The target is an XRE family transcriptional regulator from Enterococcus. Its site is a largely helical surface where exposed hydrophobic side chains lie among charged ones. Every structure and outcome described here is computed, and none is measured.

Target sequence: MESNLIHSKLKMKGKNVEWLANEMTAYGQPISASTIYKKLKGEVVFKASDIKLISQLLDFNNEEIMTIFFSELVSKKTHISVERIVMNEKKY

Starting binder, a 93-residue minibinder: SEEESEEEIDREIKRYAKKIAKLIDKIASNSPGWEEAYNELSKLYIKIVVKLAKMSKKKRKKYLKKMAKRLAKLSPFGGAFILALEKLLKKLD

Predicted complex (target, then binder):
Amino acid sequence: MESNLIHSKLKMKGKNVEWLANEMTAYGQPISASTIYKKLKGEVVFKASDIKLISQLLDFNNEEIMTIFFSELVSKKTHISVERIVMNEKKY
Amino acid sequence: SEEESEEEIDREIKRYAKKIAKLIDKIASNSPGWEEAYNELSKLYIKIVVKLAKMSKKKRKKYLKKMAKRLAKLSPFGGAFILALEKLLKKLD
């Protein structure tokens, strides 16, 4: 869901997630297609290096880069981490 | 002290807004050091969310309104950053 932009760009370029994994690995960032799928689902965070390389490979502009960044900030993993901090402080 | 004065909060908002805008610009423009900027802004975002989660909803809205006003002058992505803060805070309620 938070990855519709990446999926859309891949489709527009006639590519798939497997191609993306191979290209990222070839550019020195080893990653499996399975891991990319998990990141696209929001189960694993995108690292800054992931976003940089994906943006270069898919030719994202400034708005597209920021869309991905903000999607990561509101991800399920971020929410869970913050929720734990806040709940601990409410207890004294 | 346990509670910040209005003046301390205003200075913090001014300082954070400048830093947020600079970090956003580095990320969005793919400037040198944007990986560090990405990580730093993510940490600052979480810090602000945690701080705001401890505030009453009235204080939270005031803080966000002031920050949104400053960010709008500094970055075309400032509004999106404020929306991200609001979205995560809403999930915590």

In the starting model, binder helix 1 lies against target Met66 and Phe69, helix 2 runs from target Ala48 to Glu89, and helix 4 meets target Phe70, Val74 and His79. All mutations are in the binder, and each trial is built on and compared with the running best.

## Trial 1

Leu64Ile changes a residue with no stable target contact, while Leu88Met replaces a helix 4 leucine that rests on target His79. Predicted affinity increases, and both mutations are kept. Ile64 stays out of the interface, but Met88 reaches target Val74 and Thr78 as well as His79. Its longer, flexible side chain may fit this patch better, although neither mutation is tested alone.

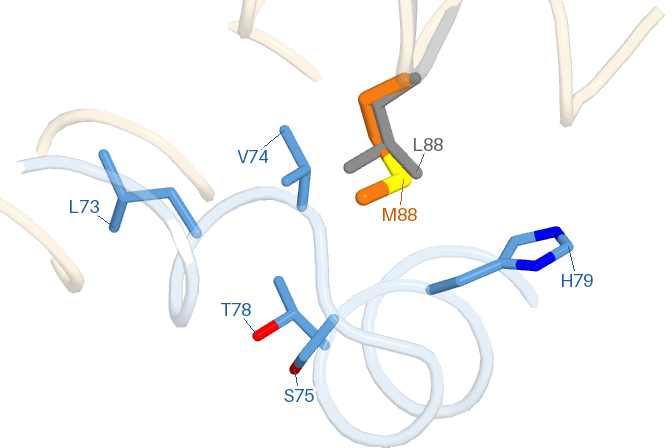
Leu88Met near target Val74, Thr78 and His79, with the old side chain gray, the new one orange and target residues blue. Here and below, any dashes link polar atoms that lie close in one sampled model; the discussion ignores those that don't recur across predictions.

## Trial 2

Tyr38Glu and Tyr45Thr replace helix 2 tyrosines that lie against target Glu72 and Leu73, respectively, and hydrogen-bond to their backbones. The variant is much less likely to bind, by the model, and is dropped. No reliable pose emerges, plausibly because both rings and their hydrogen bonds are removed together.

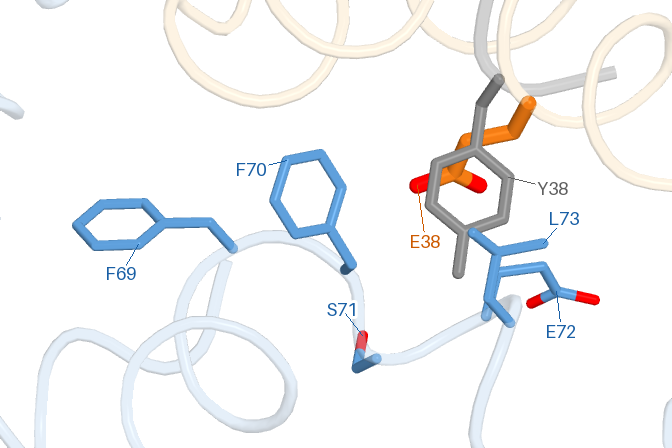
Tyr38Glu with target Phe69, Glu72 and Leu73.

## Trial 3

Ala28Ser alters a helix 1 contact with target Phe69, and Tyr45Phe removes the hydroxyl from the ring beside target Leu73. The pair outperforms in silico and joins the running best. Ser28 still meets Phe69, while Phe45 gives up the hydrogen bond but touches both Leu73 and Thr78. Binder Leu41 also gains contact with Leu73. Nonpolar packing thus seems to matter more here than the hydrogen bond.

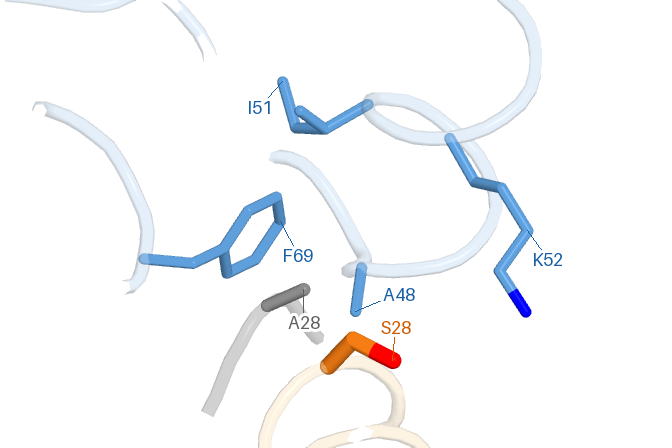
Ala28Ser with target Ala48, Ile51, Lys52 and Phe69.

## Trial 4

Val50Pro changes a helix 2 residue touching target Ile85, and Leu92His a helix 4 residue touching target Val82 and Glu83. The calculation strongly disfavors the pair. Neither new residue holds a steady contact, and the binder shifts. Proline probably disturbs the helix, and the more polar histidine may replace leucine poorly.

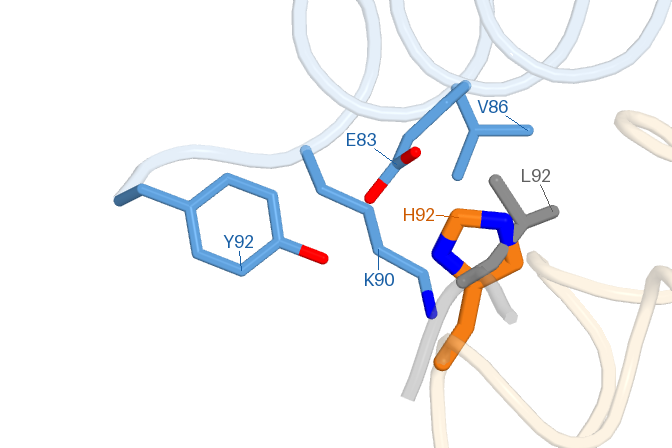
Leu92His with target Glu83 and Val86, the old binder overlaid on the new pose.

## Trial 5

Leu41Ile in helix 2 and Phe81Leu in helix 4 alter residues that both sit against target Phe70 and Leu73. The result is a far poorer predicted binder, with no dependable pose. Both substitutions preserve hydrophobicity, which suggests that side-chain shape also counts at this patch.

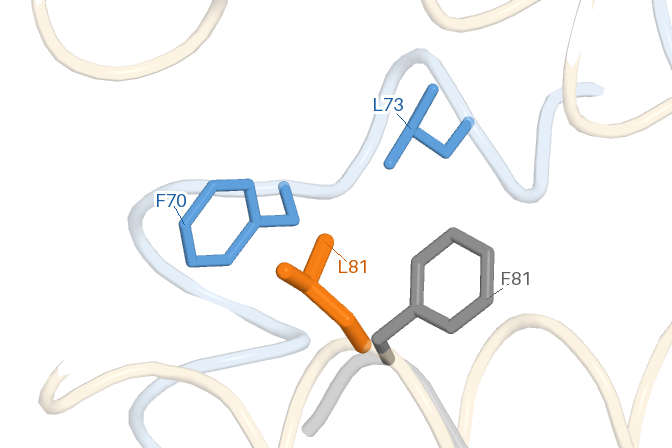
Phe81Leu with target Phe70 and Leu73.

## Trial 6

Ser29Thr changes a helix 1 residue grazing target Ala48, while Leu41Gly removes the side chain against target Phe70 and Leu73. Predicted affinity decreases. In a shifted pose, Thr29 only brushes target Asn62, and Gly41 only brushes Phe69. Lost packing may explain the decline. Because even glycine costs less than the pair in trial 5, Phe81Leu probably contributed to that larger loss.

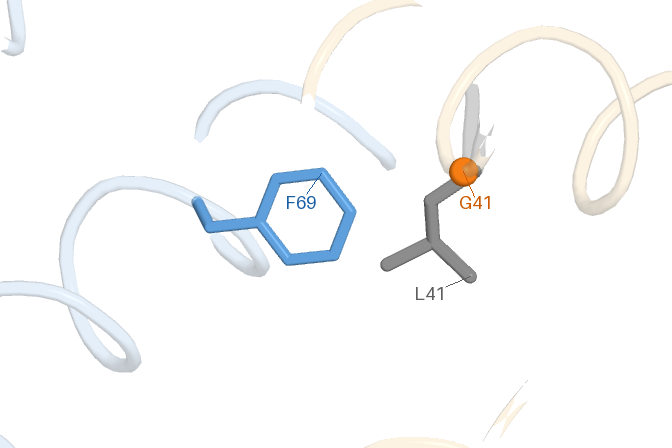
Leu41Gly with target Phe69, the old binder overlaid on the new pose.

## Trial 7

Tyr38Lys replaces the ring that contacts target Glu72 and Leu73, and Ala53Trp enlarges a helix 2 residue just within reach of target Val86. This variant underperforms by a wide margin in silico. Lys38 makes only marginal contact with Glu72, without a salt bridge. Trp53 lies against target Val86 and Lys90, but this apparently cannot offset the loss of the tyrosine's packing and hydrogen bond.

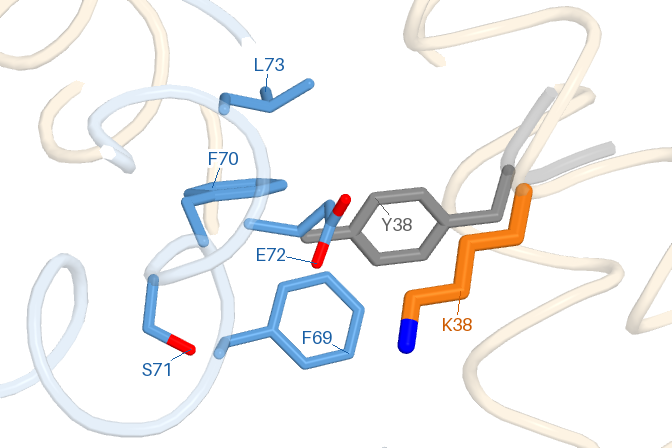
Tyr38Lys with target Phe69, Glu72 and Leu73.

## Trial 8

Val49Ala trims a helix 2 contact with target Val82, and Pro76Val replaces a loop proline beside target Lys52. By the model, the variant is less likely to bind. Ala49 still touches Val82, whereas Val76 has no lasting target contact. Less buried surface or a looser loop could be responsible.

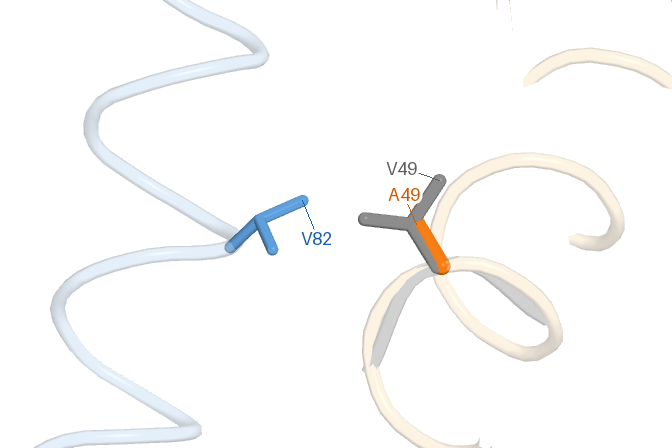
Val49Ala with target Val82, the old binder overlaid on the new pose.

## Trial 9

Met88Arg replaces the methionine on target Val74, Thr78 and His79. Lys91Arg changes a lysine that touches His79 and hydrogen-bonds to the Val74 backbone. The pair is disfavored by the calculation. In a shifted pose, Arg88 hydrogen-bonds to His79 and forms a salt bridge with target Glu83, but leaves Val74 and Thr78. Arg91 keeps only the hydrogen bond. The new polar interactions seem not to repay the lost packing.

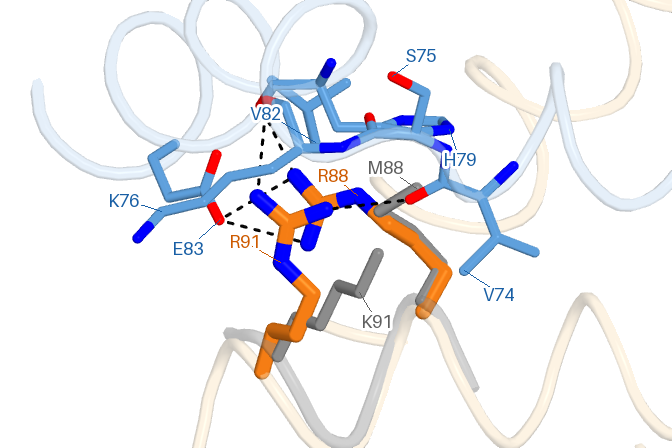
Met88Arg and Lys91Arg with target Val74, His79 and Glu83, the old binder overlaid on the new pose.

## Trial 10

Phe77Tyr adds a hydroxyl to a loop residue contacting target Lys52, Ile65, Phe69 and Phe70. Leu83Ala shortens a helix 4 residue on target Asn62, Glu63 and Met66. Together they give a poorer predicted binder. The pose moves, Tyr77 meets Met66 and Phe70, and Ala83 loses steady contact. Both the costly burial of a hydroxyl and the missing leucine are possible causes.

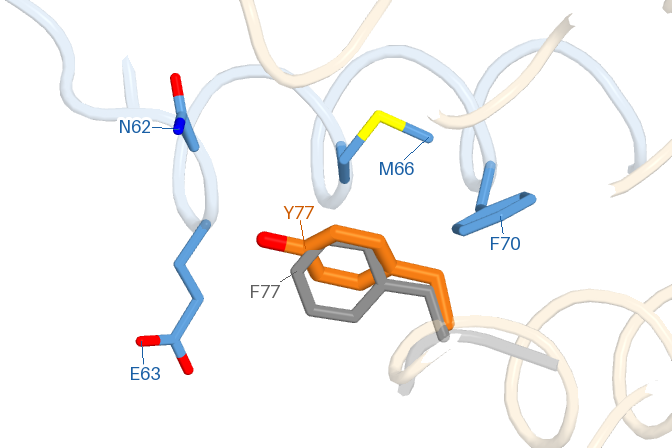
Phe77Tyr with target Met66 and Phe70, the old binder overlaid on the new pose.

## Trial 11

Ala53Leu enlarges the residue grazing target Val86, and Ala84Val a helix 4 residue against target Met66. Predicted affinity decreases sharply, and no convincing pose is found. Branched valine may crowd Met66, but the other variant enlarged at position 53 also fared very poorly, so either mutation could be responsible.

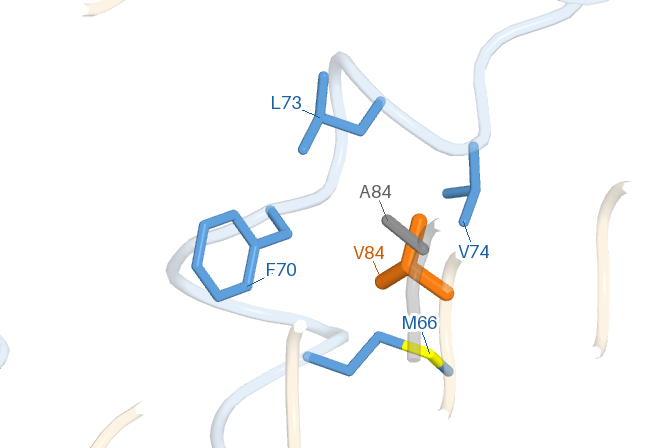
Ala84Val with target Met66, Phe70, Leu73 and Val74.

## Trial 12

Phe45Trp enlarges the ring on target Leu73 and Thr78, and Pro76Tyr replaces the proline beside target Lys52. In silico, the variant underperforms. Trp45 hydrogen-bonds to the Leu73 backbone but leaves Thr78, while Tyr76 adds contacts with target Gln56 and Ile65. Binder Leu41 loses target Phe70 and Leu73, suggesting that the extra bulk disturbs neighboring packing.

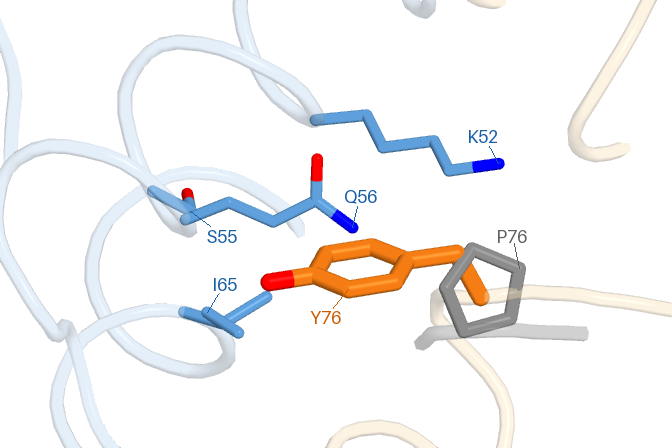
Pro76Tyr with target Lys52, Gln56 and Ile65.

## Trial 13

Ser28Arg lengthens the residue on target Phe69, and Ser42Asp charges a helix 2 residue at the edge of target Leu73. The model rates this variant less likely to bind. The binder shifts, with Arg28 skimming target Lys52, Asn62 and Met66, and Asp42 lying against Leu73. Neither charge finds a salt bridge, so both may be poorly accommodated.

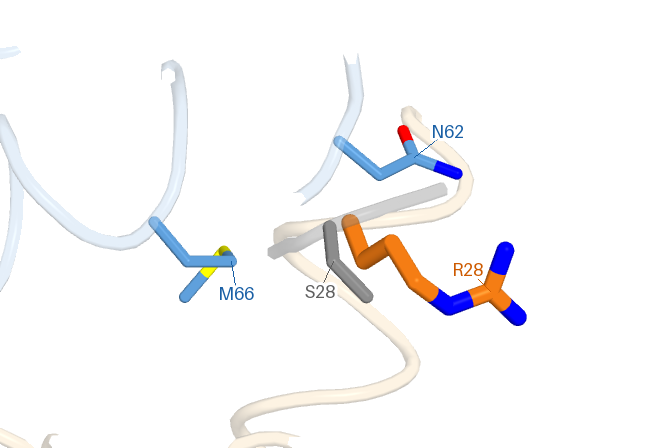
Ser28Arg with target Asn62 and Met66, the old binder overlaid on the new pose.

## Trial 14

Leu83Ile reshapes the contact with target Asn62, Glu63 and Met66, and Leu92Val shortens the one with target Val82 and Glu83. The calculation disfavors the combination. Ile83 keeps the same partners, but Val92 no longer reaches Glu83, and binder Leu41 loses target Leu73. These small differences do not clearly explain the result.

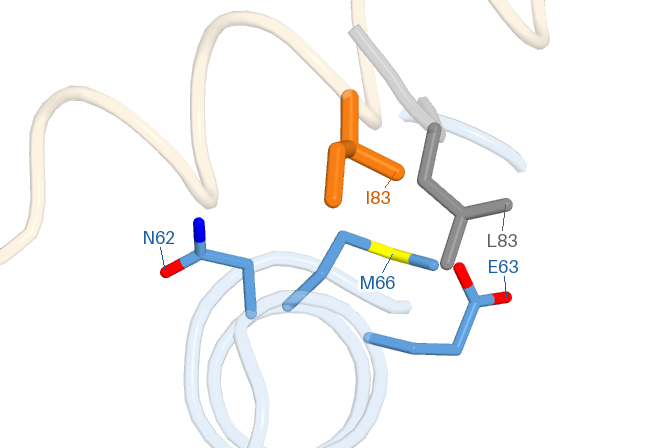
Leu83Ile with target Asn62, Glu63 and Met66.

## Trial 15

Tyr38Met and Phe45Thr replace the rings against target Glu72 and Leu73, and against Leu73 and Thr78, respectively. The variant is a poorer predicted binder. In a shifted pose, Met38 settles on target Ala48, Ile51 and Phe69, while Thr45 retains only Leu73. The loss is milder than in trial 2, which also carried Thr45, suggesting that position 38 tolerates a hydrophobic side chain better than an acidic one.

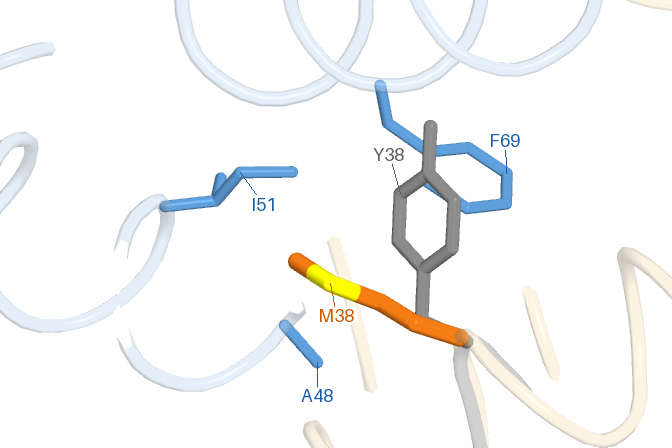
Tyr38Met with target Ala48, Ile51 and Phe69, the old binder overlaid on the new pose.

## Trial 16

Ser28Ala restores the original residue beside target Phe69, and Phe45Leu replaces the ring on target Leu73 and Thr78. Predicted affinity falls steeply, leaving no reliable pose. Earlier designs tolerated Ala28, which points toward the lost ring. However, the variant with Thr45 in trial 15 kept a pose, so the size of this loss is unexplained.

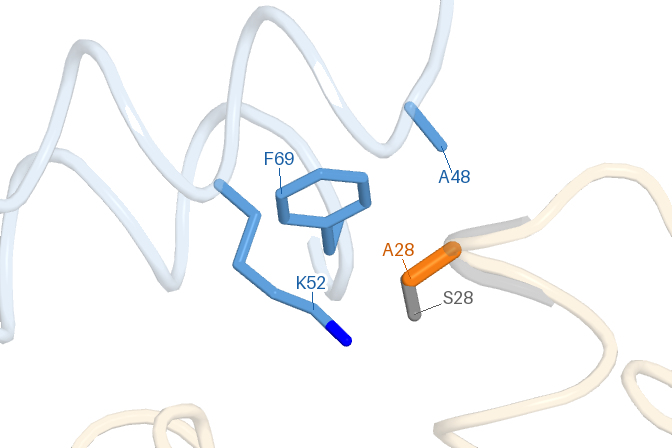
Ser28Ala with target Ala48, Lys52 and Phe69, the variant overlaid on the earlier pose.

## Trial 17

Ala80Arg replaces a helix 4 alanine nestled among target Asn62, Ile65, Met66 and Phe70, with its backbone hydrogen-bonded to Asn62. Ala84Ser alters the nearby contact with Met66. The pair underperforms in silico. Arg80 forms a salt bridge with target Glu63 and a hydrogen bond to Thr67, while Ser84 merely grazes Phe70 and Val74. The pose shifts, perhaps because arginine cannot fit where alanine sat.

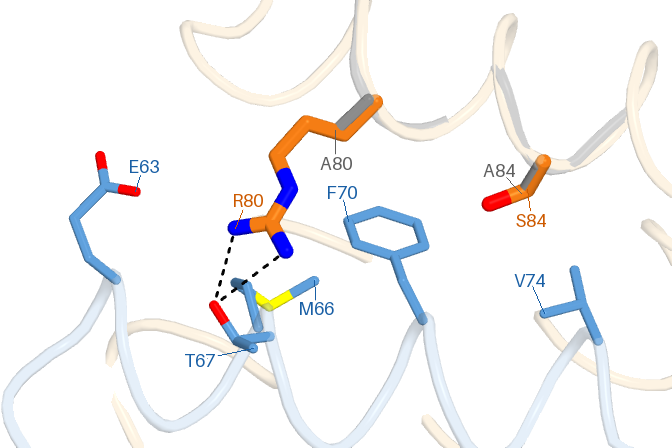
Ala80Arg and Ala84Ser with target Glu63, Thr67, Phe70 and Val74, the old binder overlaid on the new pose.

## Trial 18

Ile46Val trims a helix 2 contact with target Thr78 and Val82, while Ala80Arg again replaces the alanine among target Asn62, Ile65, Met66 and Phe70. Binding is less likely, by the model. Val46 loses Thr78, and Arg80 makes the same contacts as before, again in a shifted pose. The repeat implicates the arginine, although it is never tested alone.

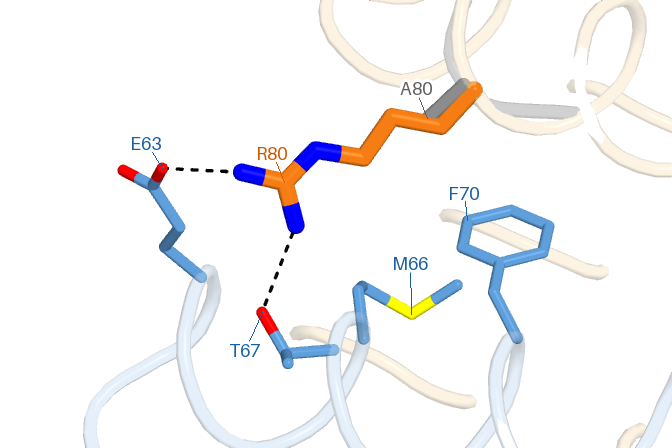
Ala80Arg with target Glu63, Thr67 and Phe70, the old binder overlaid on the new pose.

## Trial 19

Asn30Leu changes a loop residue in faint contact with target Ala48, and Trp34Phe a helix 2 residue with no steady target contact in the running best. The calculation favors the pair, and both are kept. Leu30 lies against target Lys52, Ser55 and Ile65, and Phe34 against Ile51 and Lys52. The pose shifts, bringing binder Ile24 and Ile27 onto target Met66 and breaking the hydrogen bond from binder Tyr38 to target Glu72. Similar shifts accompany poorer variants, so the added hydrophobic packing is the likelier source of the gain.

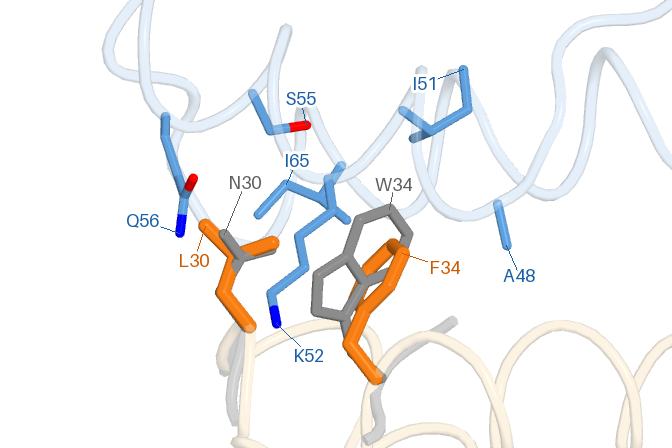
Asn30Leu and Trp34Phe with target Ile51, Lys52, Ser55 and Ile65, the old binder overlaid on the new pose.

## What the predictions favor

The best design overall comes from trial 19 and carries Ala28Ser, Asn30Leu, Trp34Phe, Tyr45Phe, Leu64Ile and Leu88Met. It is a far better predicted binder than the starting design, and its interface is modelled with confidence.

Final sequence: SEEESEEEIDREIKRYAKKIAKLIDKISSLSPGFEEAYNELSKLFIKIVVKLAKMSKKKRKKYIKKMAKRLAKLSPFGGAFILALEKMLKKLD

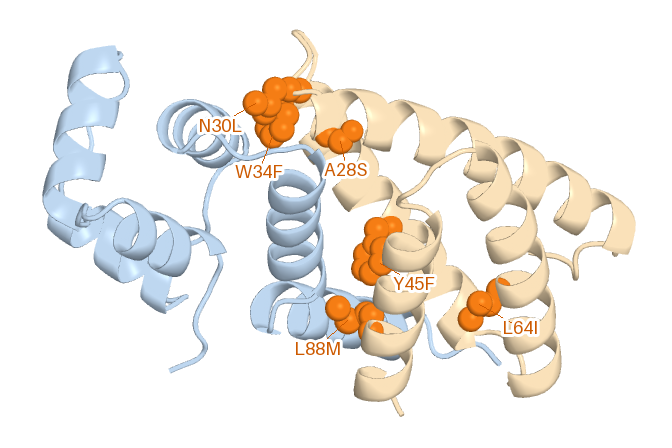
The final complex, with the target pale blue, the binder pale orange and side chains that differ from the start as orange spheres.

The predictions favor broad, well-fitted hydrophobic coverage, though paired mutations leave individual contributions uncertain. At the center, binder Ile24, Ile27, Leu41, Phe77 and Phe81 cover target Met66, Phe69 and Phe70, with small residues preferred at binder positions 28, 80 and 84. On one flank, binder Leu30, Phe34 and Tyr38 supply nonpolar surface for target Ala48, Ile51, Lys52 and Ile65. On the other, target Leu73 is best served by phenylalanine at binder position 45. The target stretch from Val74 to Val86 takes aliphatic side chains at binder positions 46, 49, 50, 88 and 92. Polar contacts complete the edge, where binder Lys54 pairs with target Glu89 and binder Lys91 hydrogen-bonds to the target Val74 backbone.

The calculations weigh against variants that put a charge at binder position 38, lose the ring at 45 or 81, enlarge Ala53 or introduce proline into helix 2. They also disfavor those that trade close nonpolar packing for an arginine salt bridge.